# Fitting a nanobody to oyster complement C1q-like protein 4

A phenylalanine near the end of the target chain presents its ring on a largely nonpolar surface of strands. The target is complement C1q-like protein 4 from oysters (Ostreidae), and the binder is a nanobody that covers this surface with its three binding loops, CDR1 to CDR3, and part of its framework. All structures and binding effects here are computed, not measured, and may be mistaken.

Target sequence: MNALVNVSTRIGFTAGATSINTTWNSGTLVFPKVITNVGNGYNPSDGVFTAPRAGVYVFFVNVQGYNTQTIYVDIVLNGAIKVRTMANTYYDAGPNLAVLSLQRGDRVWIKHYSGQGYTTHSDSPITTFSGFLI

Starting nanobody: EVQLVESGGGLVQPGGSLRLSCAASGGTSGLNIMGWFRQAPGKEREFVAAILLSGQATAYADSVKGRFTISADNSKNTAYLQMNSLKPEDTAVYYCAKANSDFELDWGQGTLVTVSS

Modelled complex:
């Protein structure tokens, strides 16, 4: 079983925040540092994943609160809130995930709800957004 | 590289319970997401449940919500699926899966769950 799933049709992305992110307290959260983007569904210019193919996807987000602030964000599908996560103060981690059935062209992004998130400028971003087709 | 070993399957009557376990070993890098899928005879493999190994987040297929509970012991790299109120339509081979950093699923061998009188 293990060797047969080596196919180029996999869809998945991981993107990270950078220290120059200006949207981390409003609107659509953009993760501009592309770590991987197999299938090219993730657009680092606007922070939106557009499903290249119908199917069941996993989406995963991790955020950190900035200093004394908490951060709340939503995983949204076509603008509809699906799950929320929060991170507590002092750079605590706030991961969550959603498993979503998508049609081709459906759009998923991370939306700010409240508070102030921490962005990182390291080579290994802690604040990330990922997704992949199961 | 990563190896997944399932256990806990068996024969159970409708309304009964089983607890599945899946232990991961080897190259366990990546997203730290584990899950369960199932495949009934003549059907395609379907998603059942997923968990972050930290235990902070879970997701379920609609068909099992309220009856199945996924949990994890991160110190053992093990995910569990508590299956309550079992129905004949839950009969399937249940597969554990773990996502890696390349967005591929590593799969276990499967464990058979049969729900029948």
């Amino acid at each position: 079983m293990n060797a047969l799933v080596n196919v180029s049709t996999r869809i998945g992305f991981t993107a990270g925040a950078t220290s120059i992110n200006t949207t981390w307290n409003s609107g659509t959260l953009v993760f501009p540092k592309v770590i991987t983007n197999v299938g090219n569904g993730y657009n680092p210019s606007d922070g939106v994943f557009t499903a290249p193919r119908a199917g069941v996807y996993v989406f995963f987000v991790n955020v950190q609160g900035y200093n004394t602030q908490t951060i709340y964000v939503d995983i949204v599908l076509n603008g509809a809130i699906k799950v929320r996560t929060m991170a507590n103060t002092y750079y605590d981690a706030g991961p969550n995930l959603a498993v979503l059935s998508l049609q081709r062209g459906d759009r998923v992004w991370i939306k700010h709800y409240s508070g102030q998130g921490y962005t990182t400028h390291s080579d290994s971003p802690i604040t990330t957004f990922s997704g992949f087709l199961i | 590289e990563v190896q997944l070993v399932e256990s806990g399957g068996g024969l159970v009557q409708p309304g009964g319970s089983l607890r599945l376990s899946c232990a991961a070993s080897g190259g366990t890098s990546g997203l730290n997401i584990m899950g369960w899928f199932r495949q009934a005879p003549g059907k395609e493999r379907e998603f059942v449940a997923a968990i972050l190994l930290s235990g902070q987040a879970t997701a379920y297929a609609d068909s099992v919500k309220g009856r199945f509970t996924i949990s994890a012991d991160n110190s053992k790299n093990t995910a569990y699926l508590q299956m309550n109120s079992l129905k004949p339509e839950d009969t399937a081979v249940y597969y554990c899966a773990k996502a890696n950093s390349d967005f591929e699923l590593d799969w276990g061998q499967g464990t058979l769950v049969t729900v029948s009188s």

Numbering runs sequentially along each chain, without an antibody scheme. Each candidate makes swaps in the incumbent, the best nanobody so far.

## CDR1 and the target's phenylalanines

Would you keep or drop the candidate with isoleucine in place of Leu31?

Prediction: Keep it; binding improves. Leucine lies against target Phe132, while isoleucine reaches both Phe132 and Phe60. Branching nearer the backbone may fit these two rings better. This candidate becomes the incumbent.

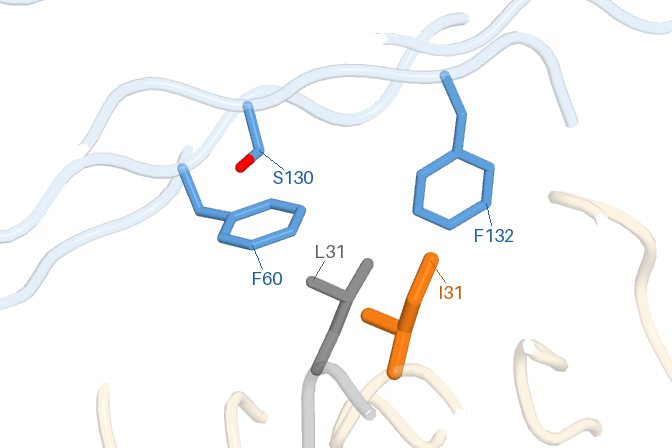
Isoleucine (orange) in place of Leu31 (gray), with target Phe60, Ser130 and Phe132 in blue. Only one of the repeated predictions is pictured each time, with dashes for its possible hydrogen bonds; the text follows the consensus of the predictions, so the two can differ.

## Across CDR2 and CDR3

If you try glutamine in place of Phe103 and isoleucine in place of Glu104, what do you anticipate?

Prediction: A steep decline in binding, with no reliable placement on the target. In the incumbent, Phe103 nestles against target Gly12, Phe13, Thr36, Val38 and Phe132, and Glu104 meets target Arg10. Losing either the ring or the negative charge beside arginine could be responsible.

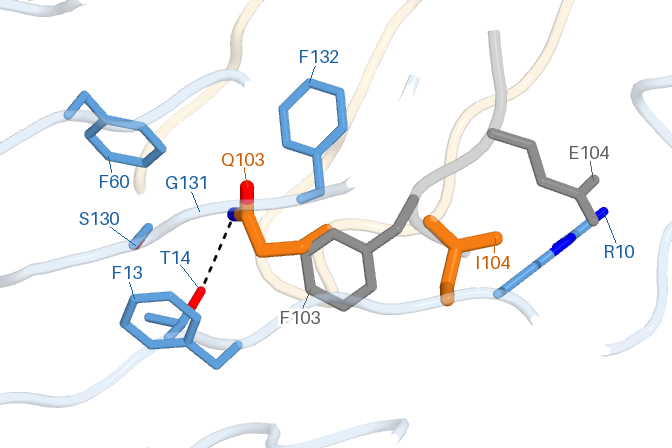
Glutamine in place of Phe103 and isoleucine in place of Glu104, near target Arg10, Phe13 and Phe132.

Would serine in place of Ala50, with glutamate in place of Asp102, compromise the binder's hold?

Prediction: Yes, severely, and no convincing bound arrangement emerges. Ala50 only grazes target Leu97 and Val99, while Asp102 rests against target Arg10 and makes a backbone hydrogen bond to it. A hydroxyl beside nonpolar residues may be costly, or the longer acid may disturb the loop.

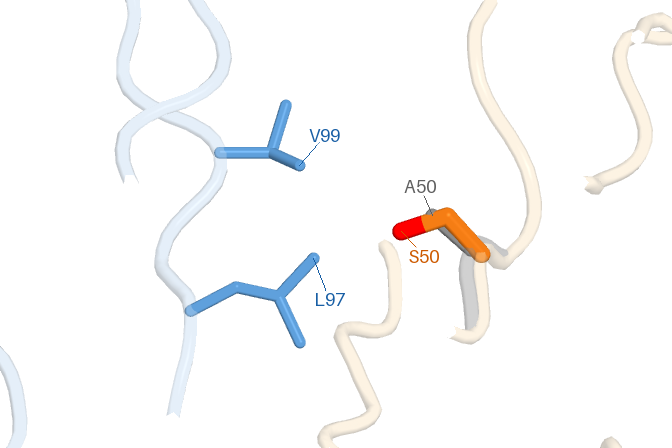
Serine in place of Ala50, overlaid on the earlier design's pose beside target Leu97 and Val99.

Is binding gained or reduced with tyrosine in place of Leu52?

Prediction: Reduced. Leucine brushes target Pro95 and Leu97, whereas tyrosine presses against Phe60 and Pro95, and binder Ala57 picks up target Leu97. The added contacts do not explain the decline.

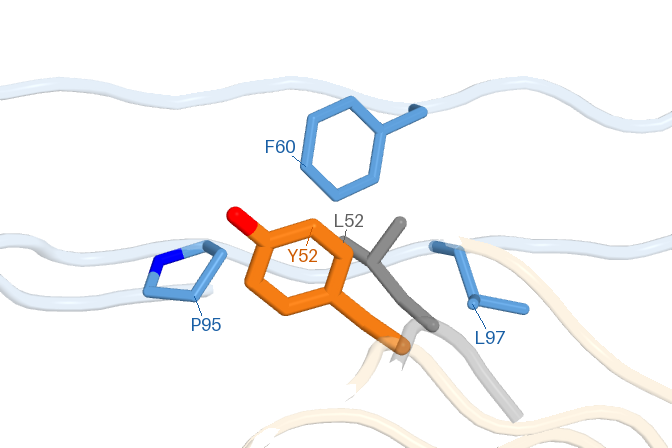
Tyrosine in place of Leu52, near target Phe60, Pro95 and Leu97.

How does valine in place of Leu105 affect affinity?

Prediction: No discernible effect. Both side chains touch target Ile134. Binder Leu52 settles against target Leu97 and binder Trp107 against target Ile134, but without clear benefit, so the incumbent stays.

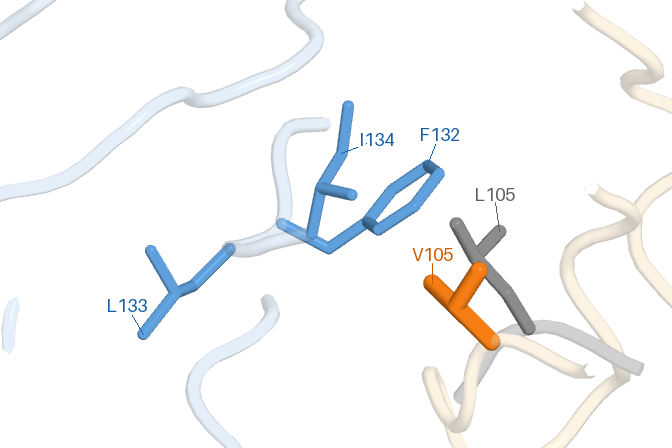
Valine in place of Leu105, near target Phe132, Leu133 and Ile134.

Would you keep or drop the candidate with threonine in place of Leu52?

Prediction: Drop it; binding suffers greatly, and the nanobody's position becomes uncertain. Leucine's light touch on target Pro95 and Leu97 hardly accounts for so large an effect, though a shorter, polar side chain may suit this oily patch poorly.

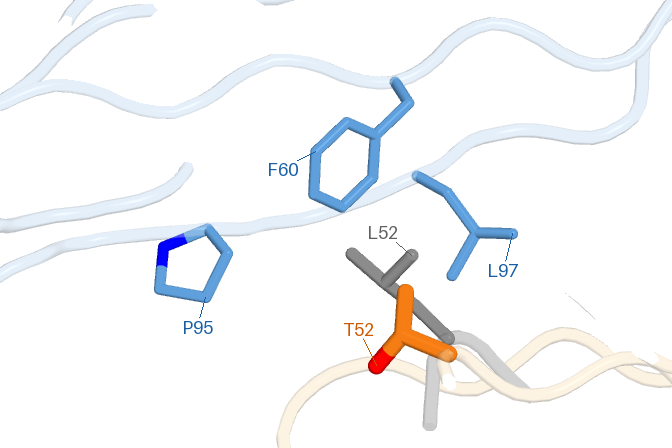
Threonine in place of Leu52, near target Phe60, Pro95 and Leu97.

## Around target Phe132

What do you expect from phenylalanine in place of Ile33, together with valine in place of Leu105?

Prediction: An improvement in binding. Ile33 contacts target Phe60 and Phe132, while the new ring spans Val58, Phe132 and Ile134. Binder Val105 touches target Phe132 as well as Ile134. Elsewhere, binder Leu52 gains target Phe60, and binder Ala59 loses target Val99.

Because the valine swap alone is neutral, the ring's broad nonpolar face probably supplies the gain, perhaps with help from its smaller neighbor. Both swaps enter the incumbent.

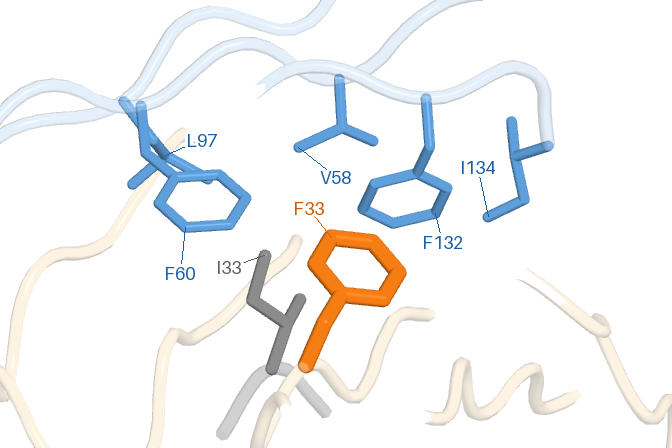
Phenylalanine in place of Ile33, near target Val58, Phe60, Phe132 and Ile134.

Would asparagine in place of Phe103 compromise the binder's hold?

Prediction: Yes, badly. Of the ring's target partners, Gly12, Phe13, Thr36 and Phe132, asparagine retains only Phe132. The nanobody shifts, and its Phe33 loses target Ile134. A small amide apparently cannot fill the ring's space.

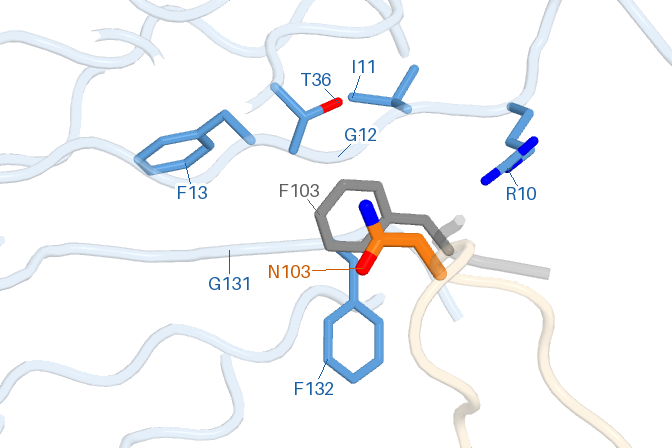
Asparagine in place of Phe103, near target Gly12, Phe13, Thr36 and Phe132.

Is binding gained or reduced with tyrosine in place of Phe103?

Prediction: Neither; it is about the same. Tyrosine preserves the ring's contacts and adds hydrogen bonds to target Thr14 and the backbone of target Phe13. These may only repay the cost of taking its hydroxyl out of water. Phenylalanine stays.

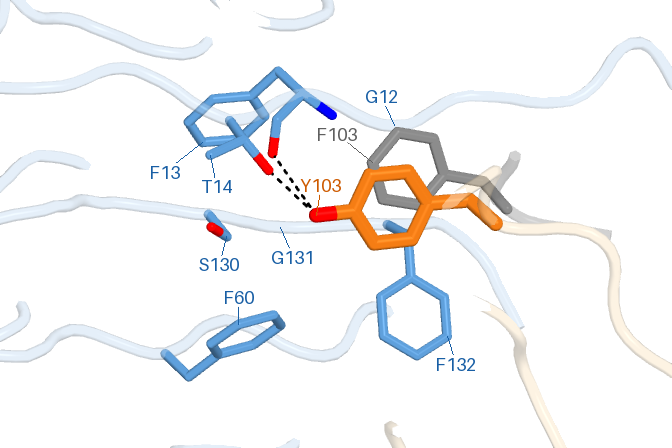
Tyrosine in place of Phe103, near target Gly12, Phe13, Thr14 and Phe132.

## The nonpolar face and its edges

How do leucine in place of Phe33 and valine in place of Leu52 affect affinity?

Prediction: Affinity falls sharply, leaving no dependable picture of the complex. In the incumbent, Phe33 covers target Val58, Phe132 and Ile134, and Leu52 meets target Phe60. Shrinking both may leave gaps, but their separate effects are unknown.

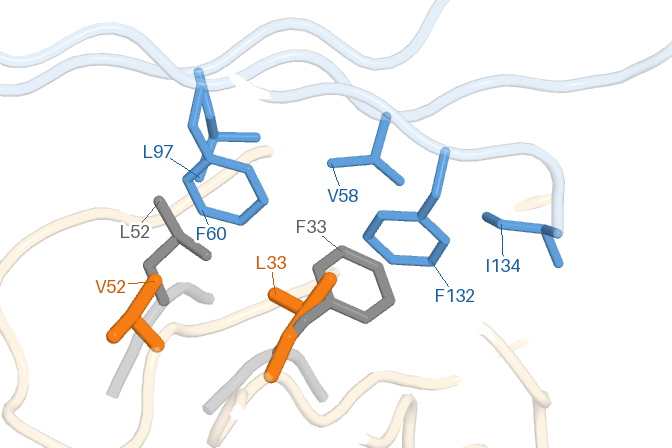
Leucine in place of Phe33 and valine in place of Leu52, near target Val58, Phe60 and Phe132.

Would you keep or drop the candidate with tyrosine in place of Val105?

Prediction: Drop it; binding suffers heavily. Valine fits against target Phe132 and Ile134, whereas the tyrosine candidate cannot be placed with confidence. A site that accepts leucine or valine may lack room for a ring.

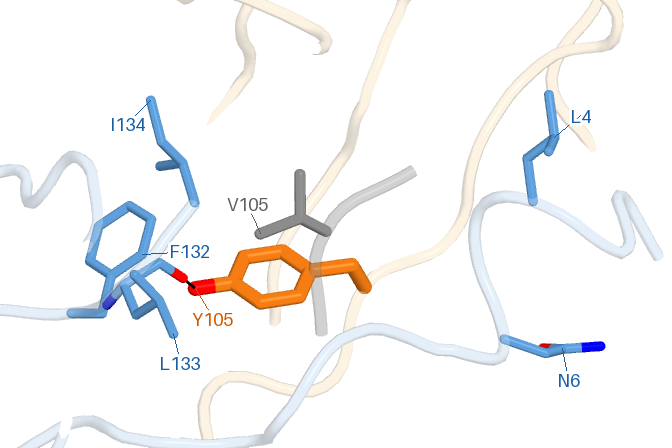
Tyrosine in place of Val105, near target Leu4, Asn6, Phe132 and Ile134.

If you try aspartate in place of Ser101, what do you anticipate?

Prediction: Essentially no change in binding. Neither residue makes lasting contact with the target, so the added charge probably faces water. Serine stays.

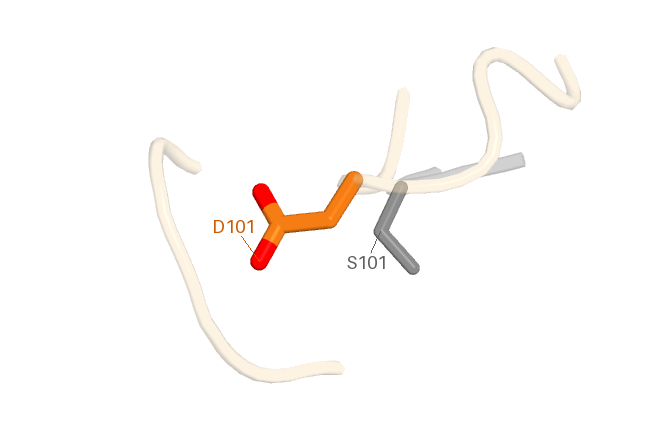
Aspartate in place of Ser101, with no target residue close enough to draw.

Would isoleucine in place of Leu52 compromise the binder's hold?

Prediction: Unlikely; the hold stays about the same. Isoleucine keeps target Phe60 and adds Leu97, while binder Val105 loses target Phe132. Equal size and similar oiliness seem sufficient here, and the incumbent retains leucine.

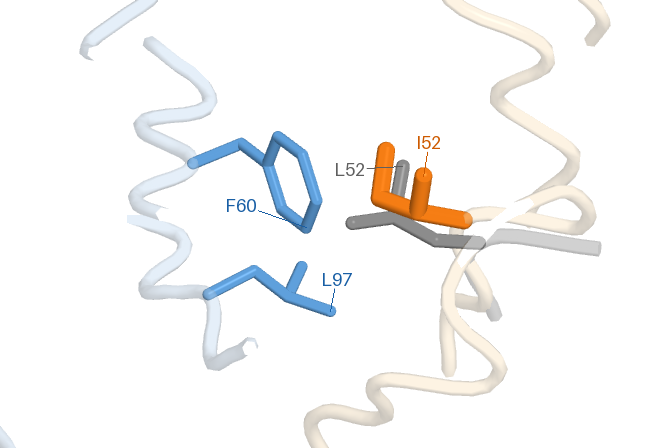
Isoleucine in place of Leu52, near target Phe60 and Leu97.

Is binding gained or reduced with valine in place of Ile31 and serine in place of Phe103?

Prediction: Greatly reduced. Valine gives up isoleucine's contact with target Phe60. Serine touches target Gly12 and hydrogen bonds to the Phe13 backbone, but loses the ring's packing against Phe13, Thr36 and Phe132.

The nanobody moves, separating its Phe33 from target Ile134 and breaking the backbone bond from its Asp102 to target Arg10. This resembles the asparagine result, although either swap could contribute.

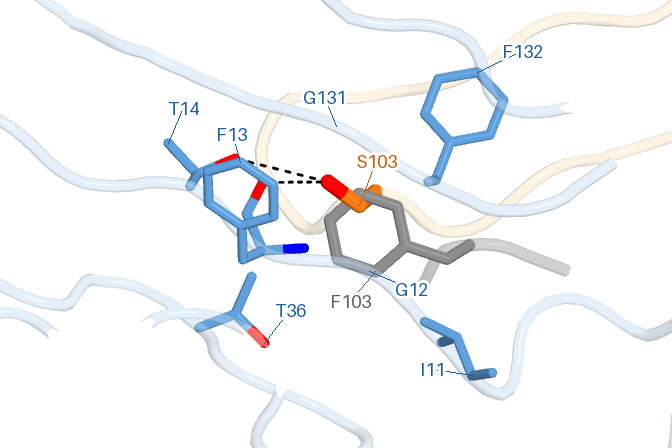
Serine in place of Phe103, near target Gly12, Phe13, Thr36 and Phe132.

How does tryptophan in place of Val105 affect affinity?

Prediction: Affinity decreases steeply, and no trustworthy binding position appears. As with tyrosine, crowding is a plausible cause where compact valine meets target Phe132 and Ile134.

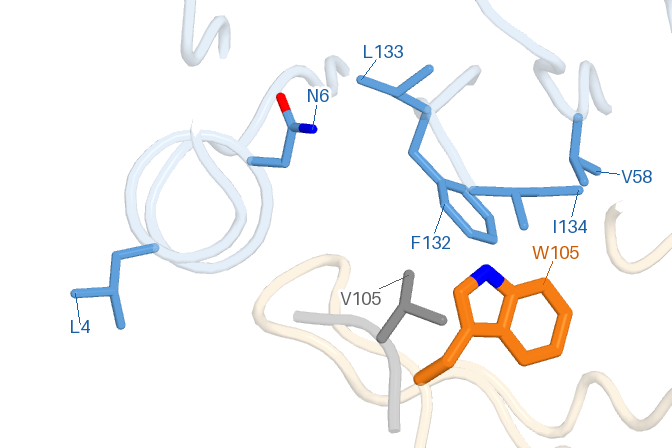
Tryptophan in place of Val105, near target Val58, Phe132 and Ile134.

Would you keep or drop the candidate with leucine in place of Phe103?

Prediction: Drop it; binding suffers. Leucine retains target Gly12, Phe13 and Phe132 but misses Thr36, and binder Ile31 loses target Phe60. The decline is milder than with asparagine, suggesting that nonpolar bulk does part of the ring's job.

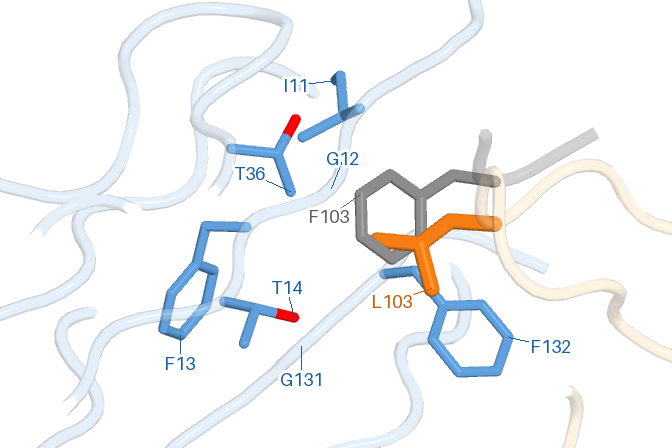
Leucine in place of Phe103, near target Gly12, Phe13, Thr36 and Phe132.

## CDR2 beside target Pro95

What do you expect from serine in place of Gly55?

Prediction: An improvement in binding. Glycine scarcely reaches target Pro95, while serine rests against it. The small side chain may close a gap or steady the loop. This swap is carried forward.

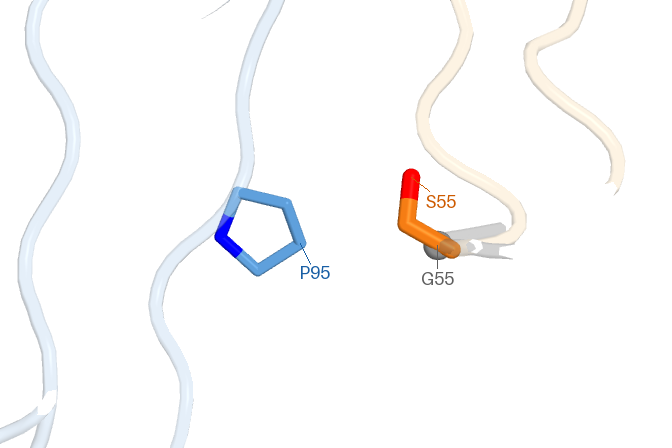
Serine in place of Gly55, beside target Pro95.

## The whole interface

The best design carries Ile31, Phe33, Ser55 and Val105. It is predicted to bind far better than the starting nanobody, with moderate confidence in the modelled interface.

Final nanobody: EVQLVESGGGLVQPGGSLRLSCAASGGTSGINFMGWFRQAPGKEREFVAAILLSSQATAYADSVKGRFTISADNSKNTAYLQMNSLKPEDTAVYYCAKANSDFEVDWGQGTLVTVSS

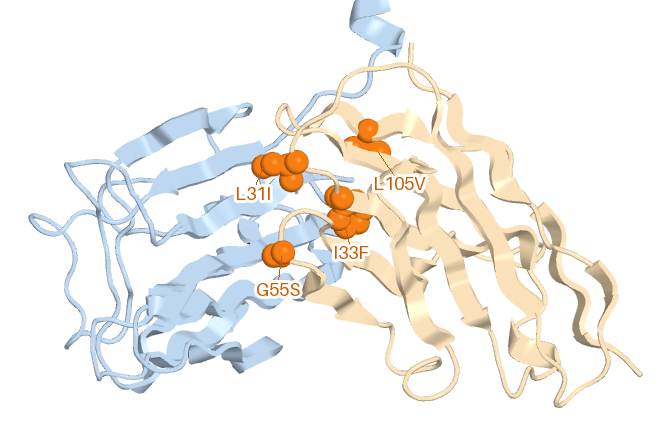
The final complex, with the target pale blue, the binder pale orange and side chains that differ from the start as orange spheres.

The predictions favor close nonpolar coverage of target Phe60, Phe132 and Ile134. On the binder, that means isoleucine at 31, phenylalanine at 33, and phenylalanine or tyrosine at 103, where the ring also reaches target Gly12, Phe13 and Thr36. They also favor leucine or isoleucine at binder position 52, serine at 55, and a modest aliphatic side chain such as valine at 105. Binder Asp102 and Glu104 meet target Arg10, though neither is tested alone.

The predictions argue against small polar residues or leucine at 103, threonine or tyrosine at 52, and large rings at 105. On this surface, matching each side chain's size and shape to its site appears to matter more than adding contacts.